Refining a nanobody against a RelE/ParE family toxin

The starting design is a nanobody (VHH) of 118 residues, which lies against the helices and a neighbouring strand of a type II toxin-antitoxin system RelE/ParE family toxin from Rhodobacterales. All the structures and binding changes described here are a computational model's predictions rather than observations.

Target: MKLHLKPRARADLLAIRAWGEDTWGPQRSREFLEGLIEAIERLLEFPHLGRARPAFFPGLRSIRYRGYVIFYIPEADRIEVIAVLHERRNQAALDFASRVEES

Starting nanobody: QVQLVEYGGGSVQAGGYLRLSCVASGSTAFIESTGWYRQAPGKERELVASISSGGSTNYADSVKGRFTISRDNAKNTVYLQMNSLKPEDTAVYYCAATLIWRPDSRYWGQGTQVTVSS

Backbone model:
Amino acid sequence: MKLHLKPRARADLLAIRAWGEDTWGPQRSREFLEGLIEAIERLLEFPHLGRARPAFFPGLRSIRYRGYVIFYIPEADRIEVIAVLHERRNQAALDFASRVEES
Amino acid sequence: QVQLVEYGGGSVQAGGYLRLSCVASGSTAFIESTGWYRQAPGKERELVASISSGGSTNYADSVKGRFTISRDNAKNTVYLQMNSLKPEDTAVYYCAATLIWRPDSRYWGQGTQVTVSS
Repeated sequence: MKLHLKPRARADLLAIRAWGEDTWGPQRSREFLEGLIEAIERLLEFPHLGRARPAFFPGLRSIRYRGYVIFYIPEADRIEVIAVLHERRNQAALDFASRVEES
Repeated sequence: QVQLVEYGGGSVQAGGYLRLSCVASGSTAFIESTGWYRQAPGKERELVASISSGGSTNYADSVKGRFTISRDNAKNTVYLQMNSLKPEDTAVYYCAATLIWRPDSRYWGQGTQVTVSS
């Protein structure tokens, strides 16, 4: 089982790191991001841990980590991470289909 | 935690070429950058080339035009094509990577010897 970050999901993580560095400083931002990534890696062991979100995209699931929602699709041999969004962001406005189509 | 293994070192005559491979395993989805470093006996380890997750490359002045760094994401492998090799390129070559949450710390491979004889 492997993880794959879609390009915009990677960009989401980098933006979270940058925001955290600006807001809390580098040490707290690193600790937060490490915990977030550990939550993502847990999906390798428990691919169906998250809540099903078919209204956004077929096969999409989500888990939460400290104010963020991690959107992913479990495949046979990989976990596709689609988005990492703050829970207060308008998730319905996101184009999940476009993110899924990226390689 | 990322593990890196280097391949492709060896002995070659000056003017020759080698291609090094760095195969990554573990938390590879979160690698921010990968680079090749080298250390000759009695000298400090120096950066040779690096490639970011976005594909931006950087090279030491001493290797520009002769070495090319590239990446194959499907294989979790970063390559260093070394052309026009010189005796001064003789060193142990190390692969190193940084992760998204620890950009100031590196995970290192065990190194591979490159020897260029005149």

Residues are numbered sequentially along each chain, not by an antibody scheme. In the binder's CDR1, F30 rests among the target's L3, L5, L13, I37, I40 and E41, while the backbone on either side of it hydrogen-bonds to target R10. CDR2 touches the same arginine through S53. CDR3 lays I100 against target L14 and brings W101, R102 and D104 up to target R30. Each variant is made from the best design so far, the incumbent, and compared with it.

The first variant combines E32K and I100L. Binder E32 forms a salt bridge with target R17, and I100, besides touching target L14, makes a backbone hydrogen bond to that same arginine. The pair ranks far worse. L100 keeps the isoleucine's contacts and adds target R10, but K32 finds no lasting partner, and the binder's D104 loses its salt bridge to target R30. Putting a positive charge where an acid paired with an arginine is a plausible cause, although the two substitutions cannot be separated here.

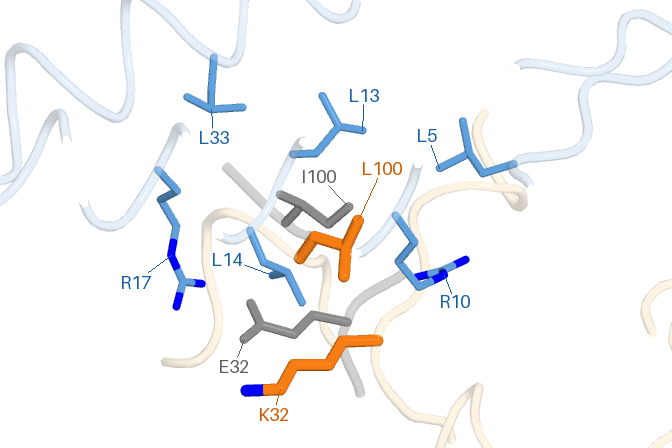
E32K and I100L near target R10, L14 and R17, with old side chains in gray, new ones in orange and target residues in blue. Throughout, dashed lines are the polar contacts of just the one model drawn; a bond that most other predictions lack is treated as absent in the text.

I31F enlarges a CDR1 residue whose contact with the target is a backbone hydrogen bond to R10. This variant is predicted to bind worse. The bond survives, but the ring gains no contact of its own, and binder S27 loses its hydrogen bond to target E41. The extra bulk may disturb the loop without offering anything in return.

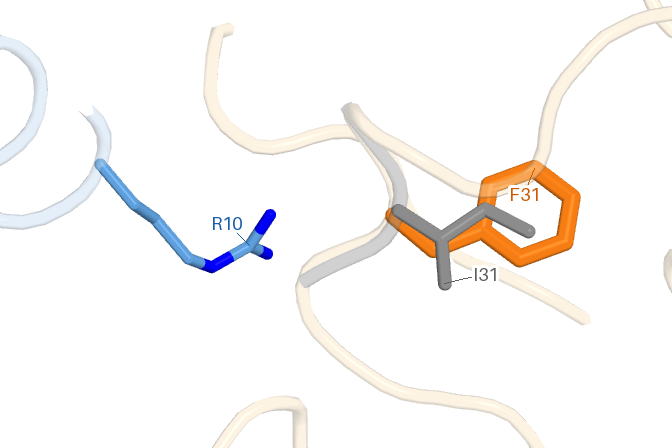
I31F beside target R10.

In CDR3, R102E reverses the charge of a residue that lies against target R30. The modelled interaction gets weaker. An acid might seem a natural partner for that arginine, but E102 ends up close to target E34 instead. Repulsion between the carboxylates probably outweighs a new contact between binder I100 and target I37. Before reversing a charge, it pays to consider every charged neighbour within reach.

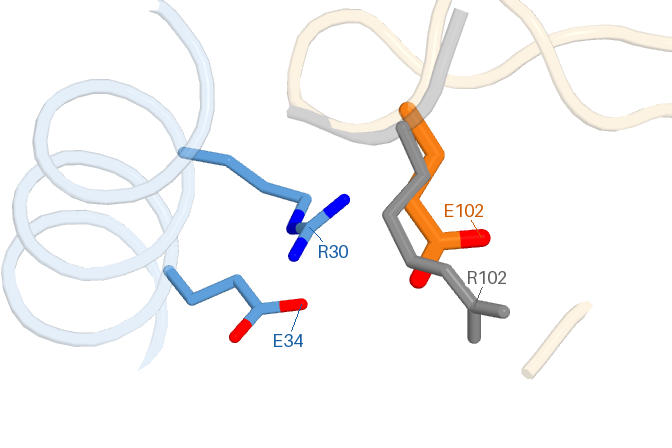
R102E with target R30 and E34.

I100E puts an acid in place of the isoleucine that sits against target L14 and bonds through its backbone to R17. The calculation strongly disfavors it. The model can no longer place the binder reliably, so there are no new contacts to interpret. A likely explanation is that this spot needs a nonpolar side chain, and that stripping water from a carboxylate costs more than the nearby arginines can repay.

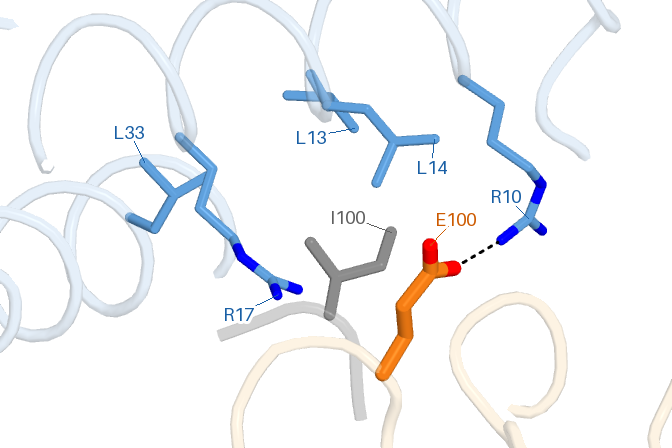
I100E among target R10, L13, L14, R17 and L33.

Next, F30L and I100V shrink the binder's phenylalanine in the hydrophobic pocket around target L3, L5 and I37, together with its isoleucine on target L14. The result ranks far worse, and the binder's position is again uncertain. Both replacements are still nonpolar, which suggests that size and shape matter as well as hydrophobicity, though either substitution could account for most of the loss.

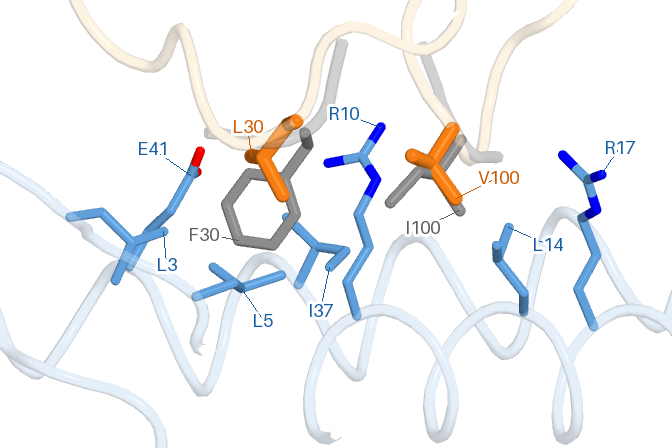
F30L and I100V with target L3, L5, L14, I37 and their neighbours.

F30S with I100G revisits the same positions, exchanging the ring in the pocket for a small polar group and removing the side chain that meets target L14. Predicted binding is much worse. No dependable arrangement of the complex emerges, as might be expected when so much nonpolar surface disappears at once. The starting design remains the incumbent.

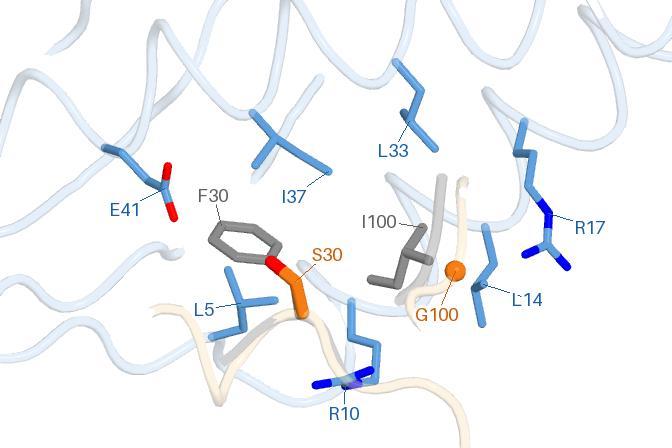
F30S and I100G, laid onto the earlier design's pose, near target L5, L14, R17 and I37.

S27R lengthens a CDR1 residue that hydrogen-bonds to target E41. This variant ranks better and becomes the incumbent. The arginine forms a salt bridge with E41, and binder P103 comes into contact with target R17, although F30 slips away from target L13 and I40. Target E34, E38 and E41 make this face of the helix acidic, so a long, positively charged side chain plausibly suits it.

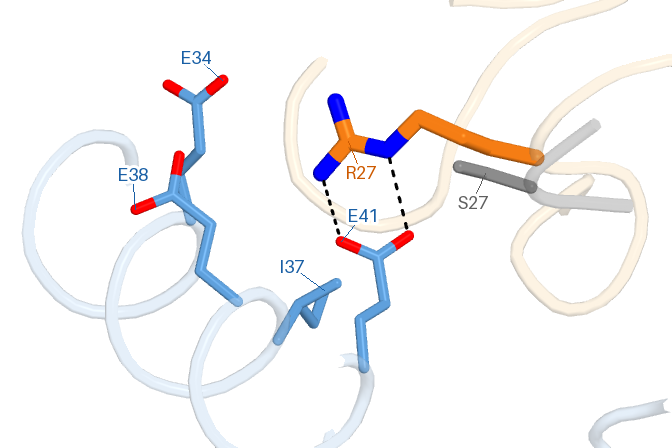
S27R alongside target E34, I37, E38 and E41.

In CDR2, S53G removes the small side chain that leans on target R10. The ranking hardly moves, and the incumbent stays. Glycine only grazes the arginine, so the serine's contact seems to contribute little.

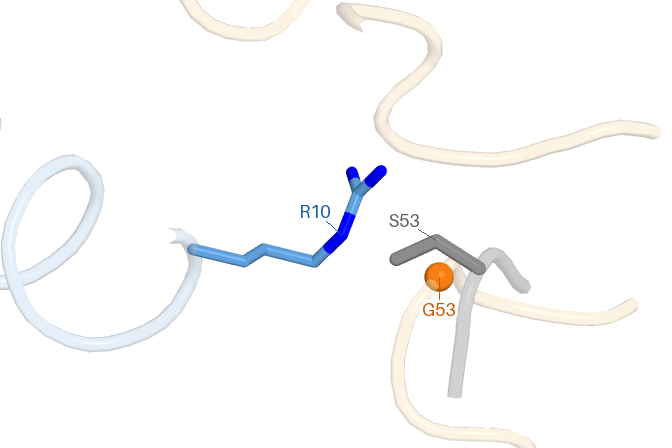
S53G next to target R10.

W101S replaces a large CDR3 residue that spreads across target R30, L33, E34 and I37. The substitution is expected to help, and it is carried forward along with R27. Serine still touches L33 and E34 and adds a hydrogen bond to the glutamate. Elsewhere, binder F30 regains target L13 and I40, and I100 settles against L14. Perhaps the tryptophan keeps the neighbouring hydrophobic residues from seating fully. A side chain that touches a lot of the target is not necessarily the best fit for its position.

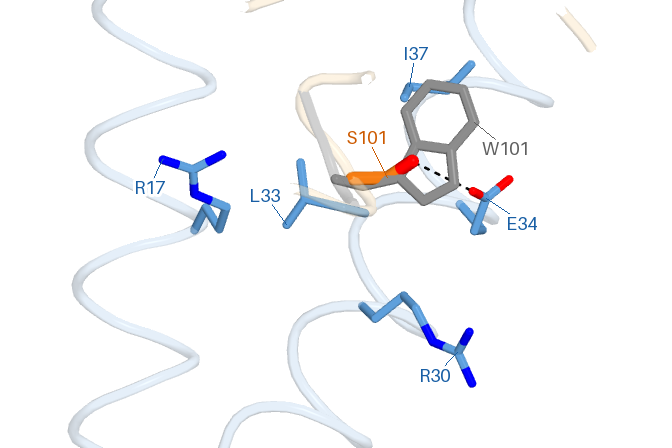
W101S with target R17, R30, L33, E34 and I37.

L99I changes the branching of a CDR3 residue that only brushes target R17. Predicted binding is about the same, and the substitution is not kept. The isoleucine makes glancing contact with target R17 and E34, probably too little for its shape to matter.

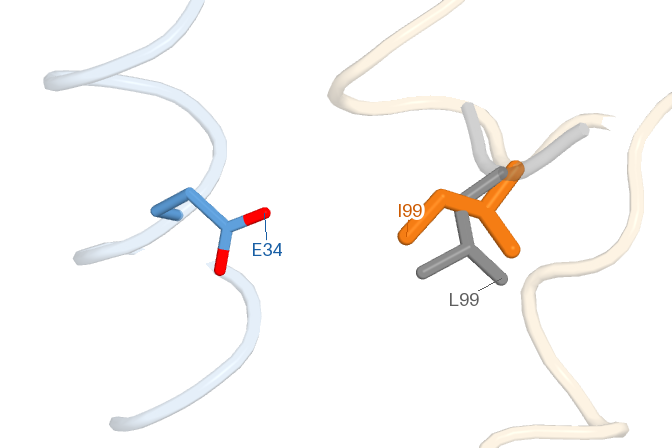
L99I near target E34.

R27N shortens and neutralizes the binder's arginine, which in the incumbent lies along target E41 and forms salt bridges with both E34 and E41. The calculation disfavors this variant. Asparagine manages just a hydrogen bond to E41, much as the original serine did, and binder S101 loses touch with target E34. A short polar residue apparently cannot cover enough of the helix, although this comparison does not distinguish lost length from lost charge.

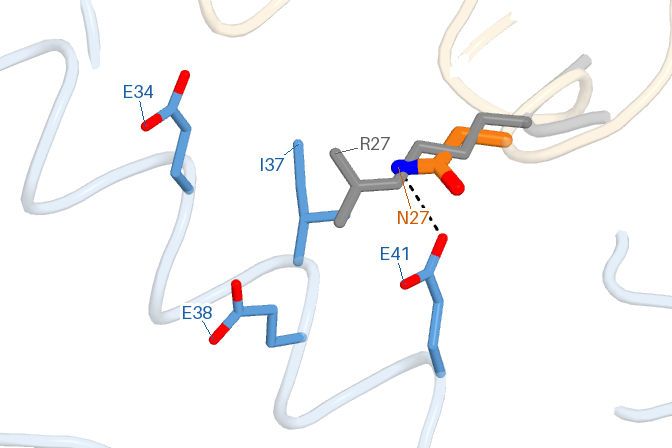
R27N facing target E34, I37, E38 and E41.

F30Y adds a hydroxyl to the ring that sits among target L3, L5, L13, I37, I40 and E41. It ranks worse. Tyrosine keeps L3, L5, I37 and E41 but no longer reaches L13 or I40. The pocket probably has neither room nor a good partner for the hydroxyl. Together with the earlier paired substitutions to leucine and serine, this points to a close fit for phenylalanine.

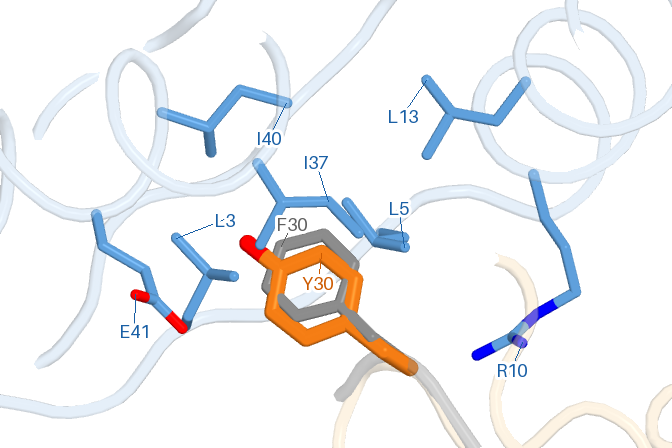
F30Y among target L3, L5, L13, I37, I40 and E41.

R27W and R106K are made together. Binder R27 is the residue bridging to target E34 and E41, while R106 in CDR3 has no persistent contact with the target. The modelled interaction gets stronger, and this variant takes over as the incumbent. W27 lies along target E34, I37, E38 and E41, and framework residue A74 gains a backbone hydrogen bond to target K2, while binder S101 gives up its hydrogen bond to E34. K106 stays out of steady contact.

The contacts make the tryptophan the likelier contributor, but neither substitution is tested alone. Its broad ring can cover the isoleucine and the nonpolar stems of the glutamates. Taken with serine, asparagine and arginine at this position, it suggests that reach along the helix matters and that a positive charge is optional.

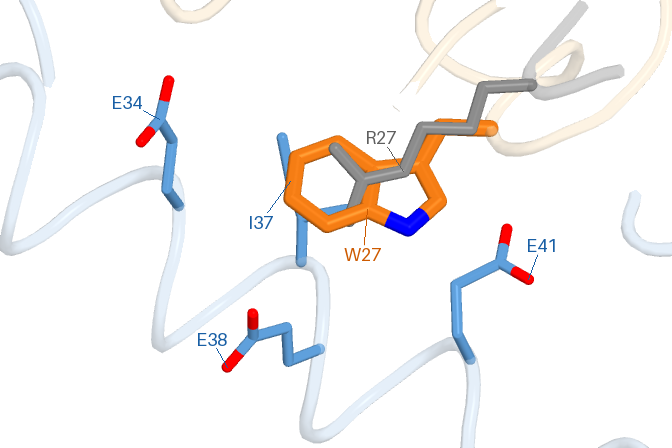
R27W with target E34, I37, E38 and E41.

A29V enlarges a CDR1 residue that touches target L3 and hydrogen-bonds through its backbone to R10. The change is expected to hurt. Valine preserves both interactions, but the bond between binder A74 and target K2 disappears. The branched side chain may hold the binder slightly away from the target's strand.

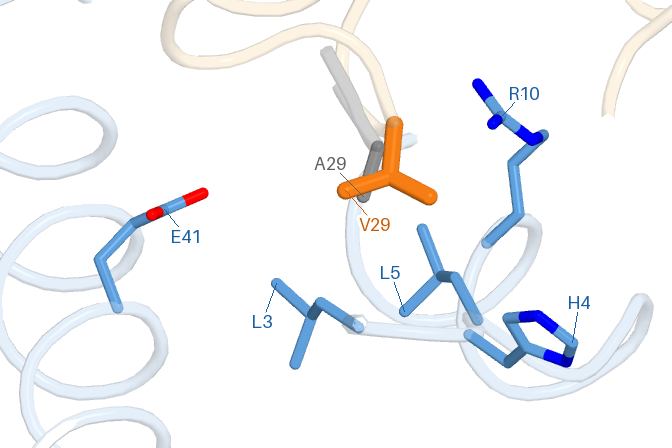
A29V near target L3, H4, L5, R10 and E41.

I31A and I100V trim a pair of binder isoleucines. I31 bonds through its backbone to target R10, and I100 now touches both L13 and L14 while keeping its backbone bond to R17. This variant is predicted to bind far worse. The backbone bonds persist, but V100 loses target L13, and binder W27 comes away from target E34, I37 and E38. The isoleucines may help to brace the loops as well as to fill the interface, though their separate roles remain unresolved.

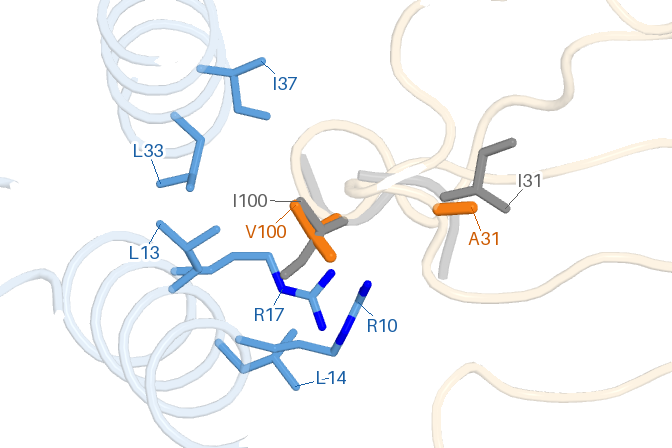
I31A and I100V with target R10, L13, L14, R17, L33 and I37.

S53D places an acid where the CDR2 serine rests against target R10. The calculation shows no clear preference, so the incumbent stands. Aspartate keeps the contact and forms a salt bridge with R10, while binder S101 loses its contact with target E34. The new ion pair may do little more than replace interactions with water. As with glycine here, a visible change in contacts need not change the ranking.

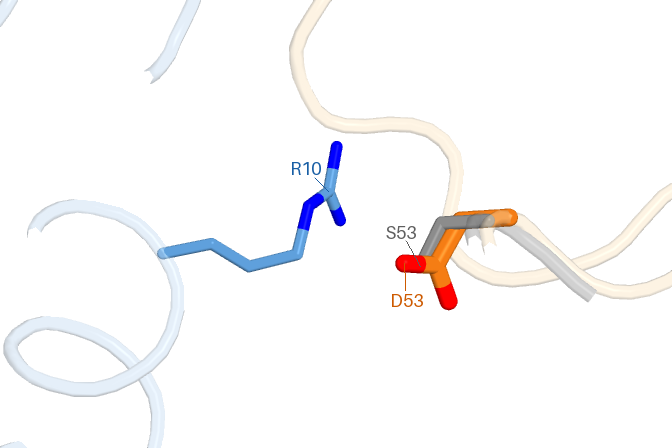
S53D beside target R10.

The best design overall is the one reached with R27W and R106K. It differs from the start by S27W, W101S and R106K, ranks far better than the starting design, and has a confidently predicted interface.

Final nanobody: QVQLVEYGGGSVQAGGYLRLSCVASGWTAFIESTGWYRQAPGKERELVASISSGGSTNYADSVKGRFTISRDNAKNTVYLQMNSLKPEDTAVYYCAATLISRPDSKYWGQGTQVTVSS

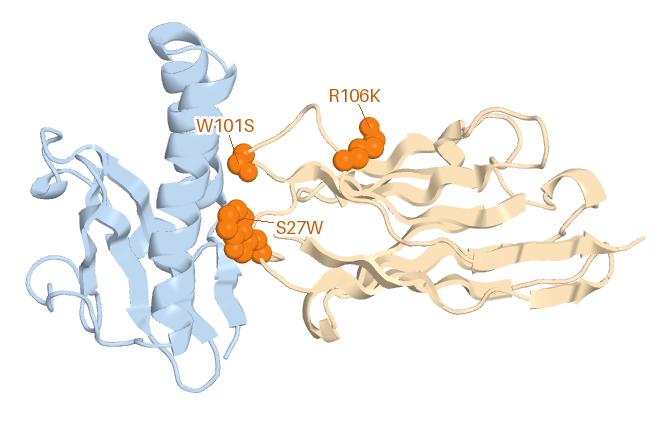
The whole final complex, with the target in pale blue, the binder in pale orange and the side chains that differ from the start as orange spheres.

For this target, the predictions favor a binder built around a close hydrophobic fit. Phenylalanine at binder position 30 fills the pocket formed by target L3, L5, L13, I37 and I40, and isoleucine at 100 covers target L13 and L14. Position 27 does best with a large side chain that extends along the target helix from E34 to E41, such as arginine or, in the top design, tryptophan. At 101, a small serine is preferred to tryptophan. Around these, the favored design keeps A29 and I31 with their backbone bonds to target R10, the framework bond from A74 to target K2, an acid at 32 for target R17, and an arginine at 102, which now pairs with target E34 despite lying close to R30.

The calculations argue against extra bulk at binder positions 29 and 31, a hydroxyl on the ring at 30, a short polar residue at 27, and an acid at 100 or 102. Shrinking 30 or 100 and reversing the charge at 32 also look unfavorable, though that evidence comes only from paired substitutions. Positions 53 and 99 tolerate the changes tried, with no predicted gain.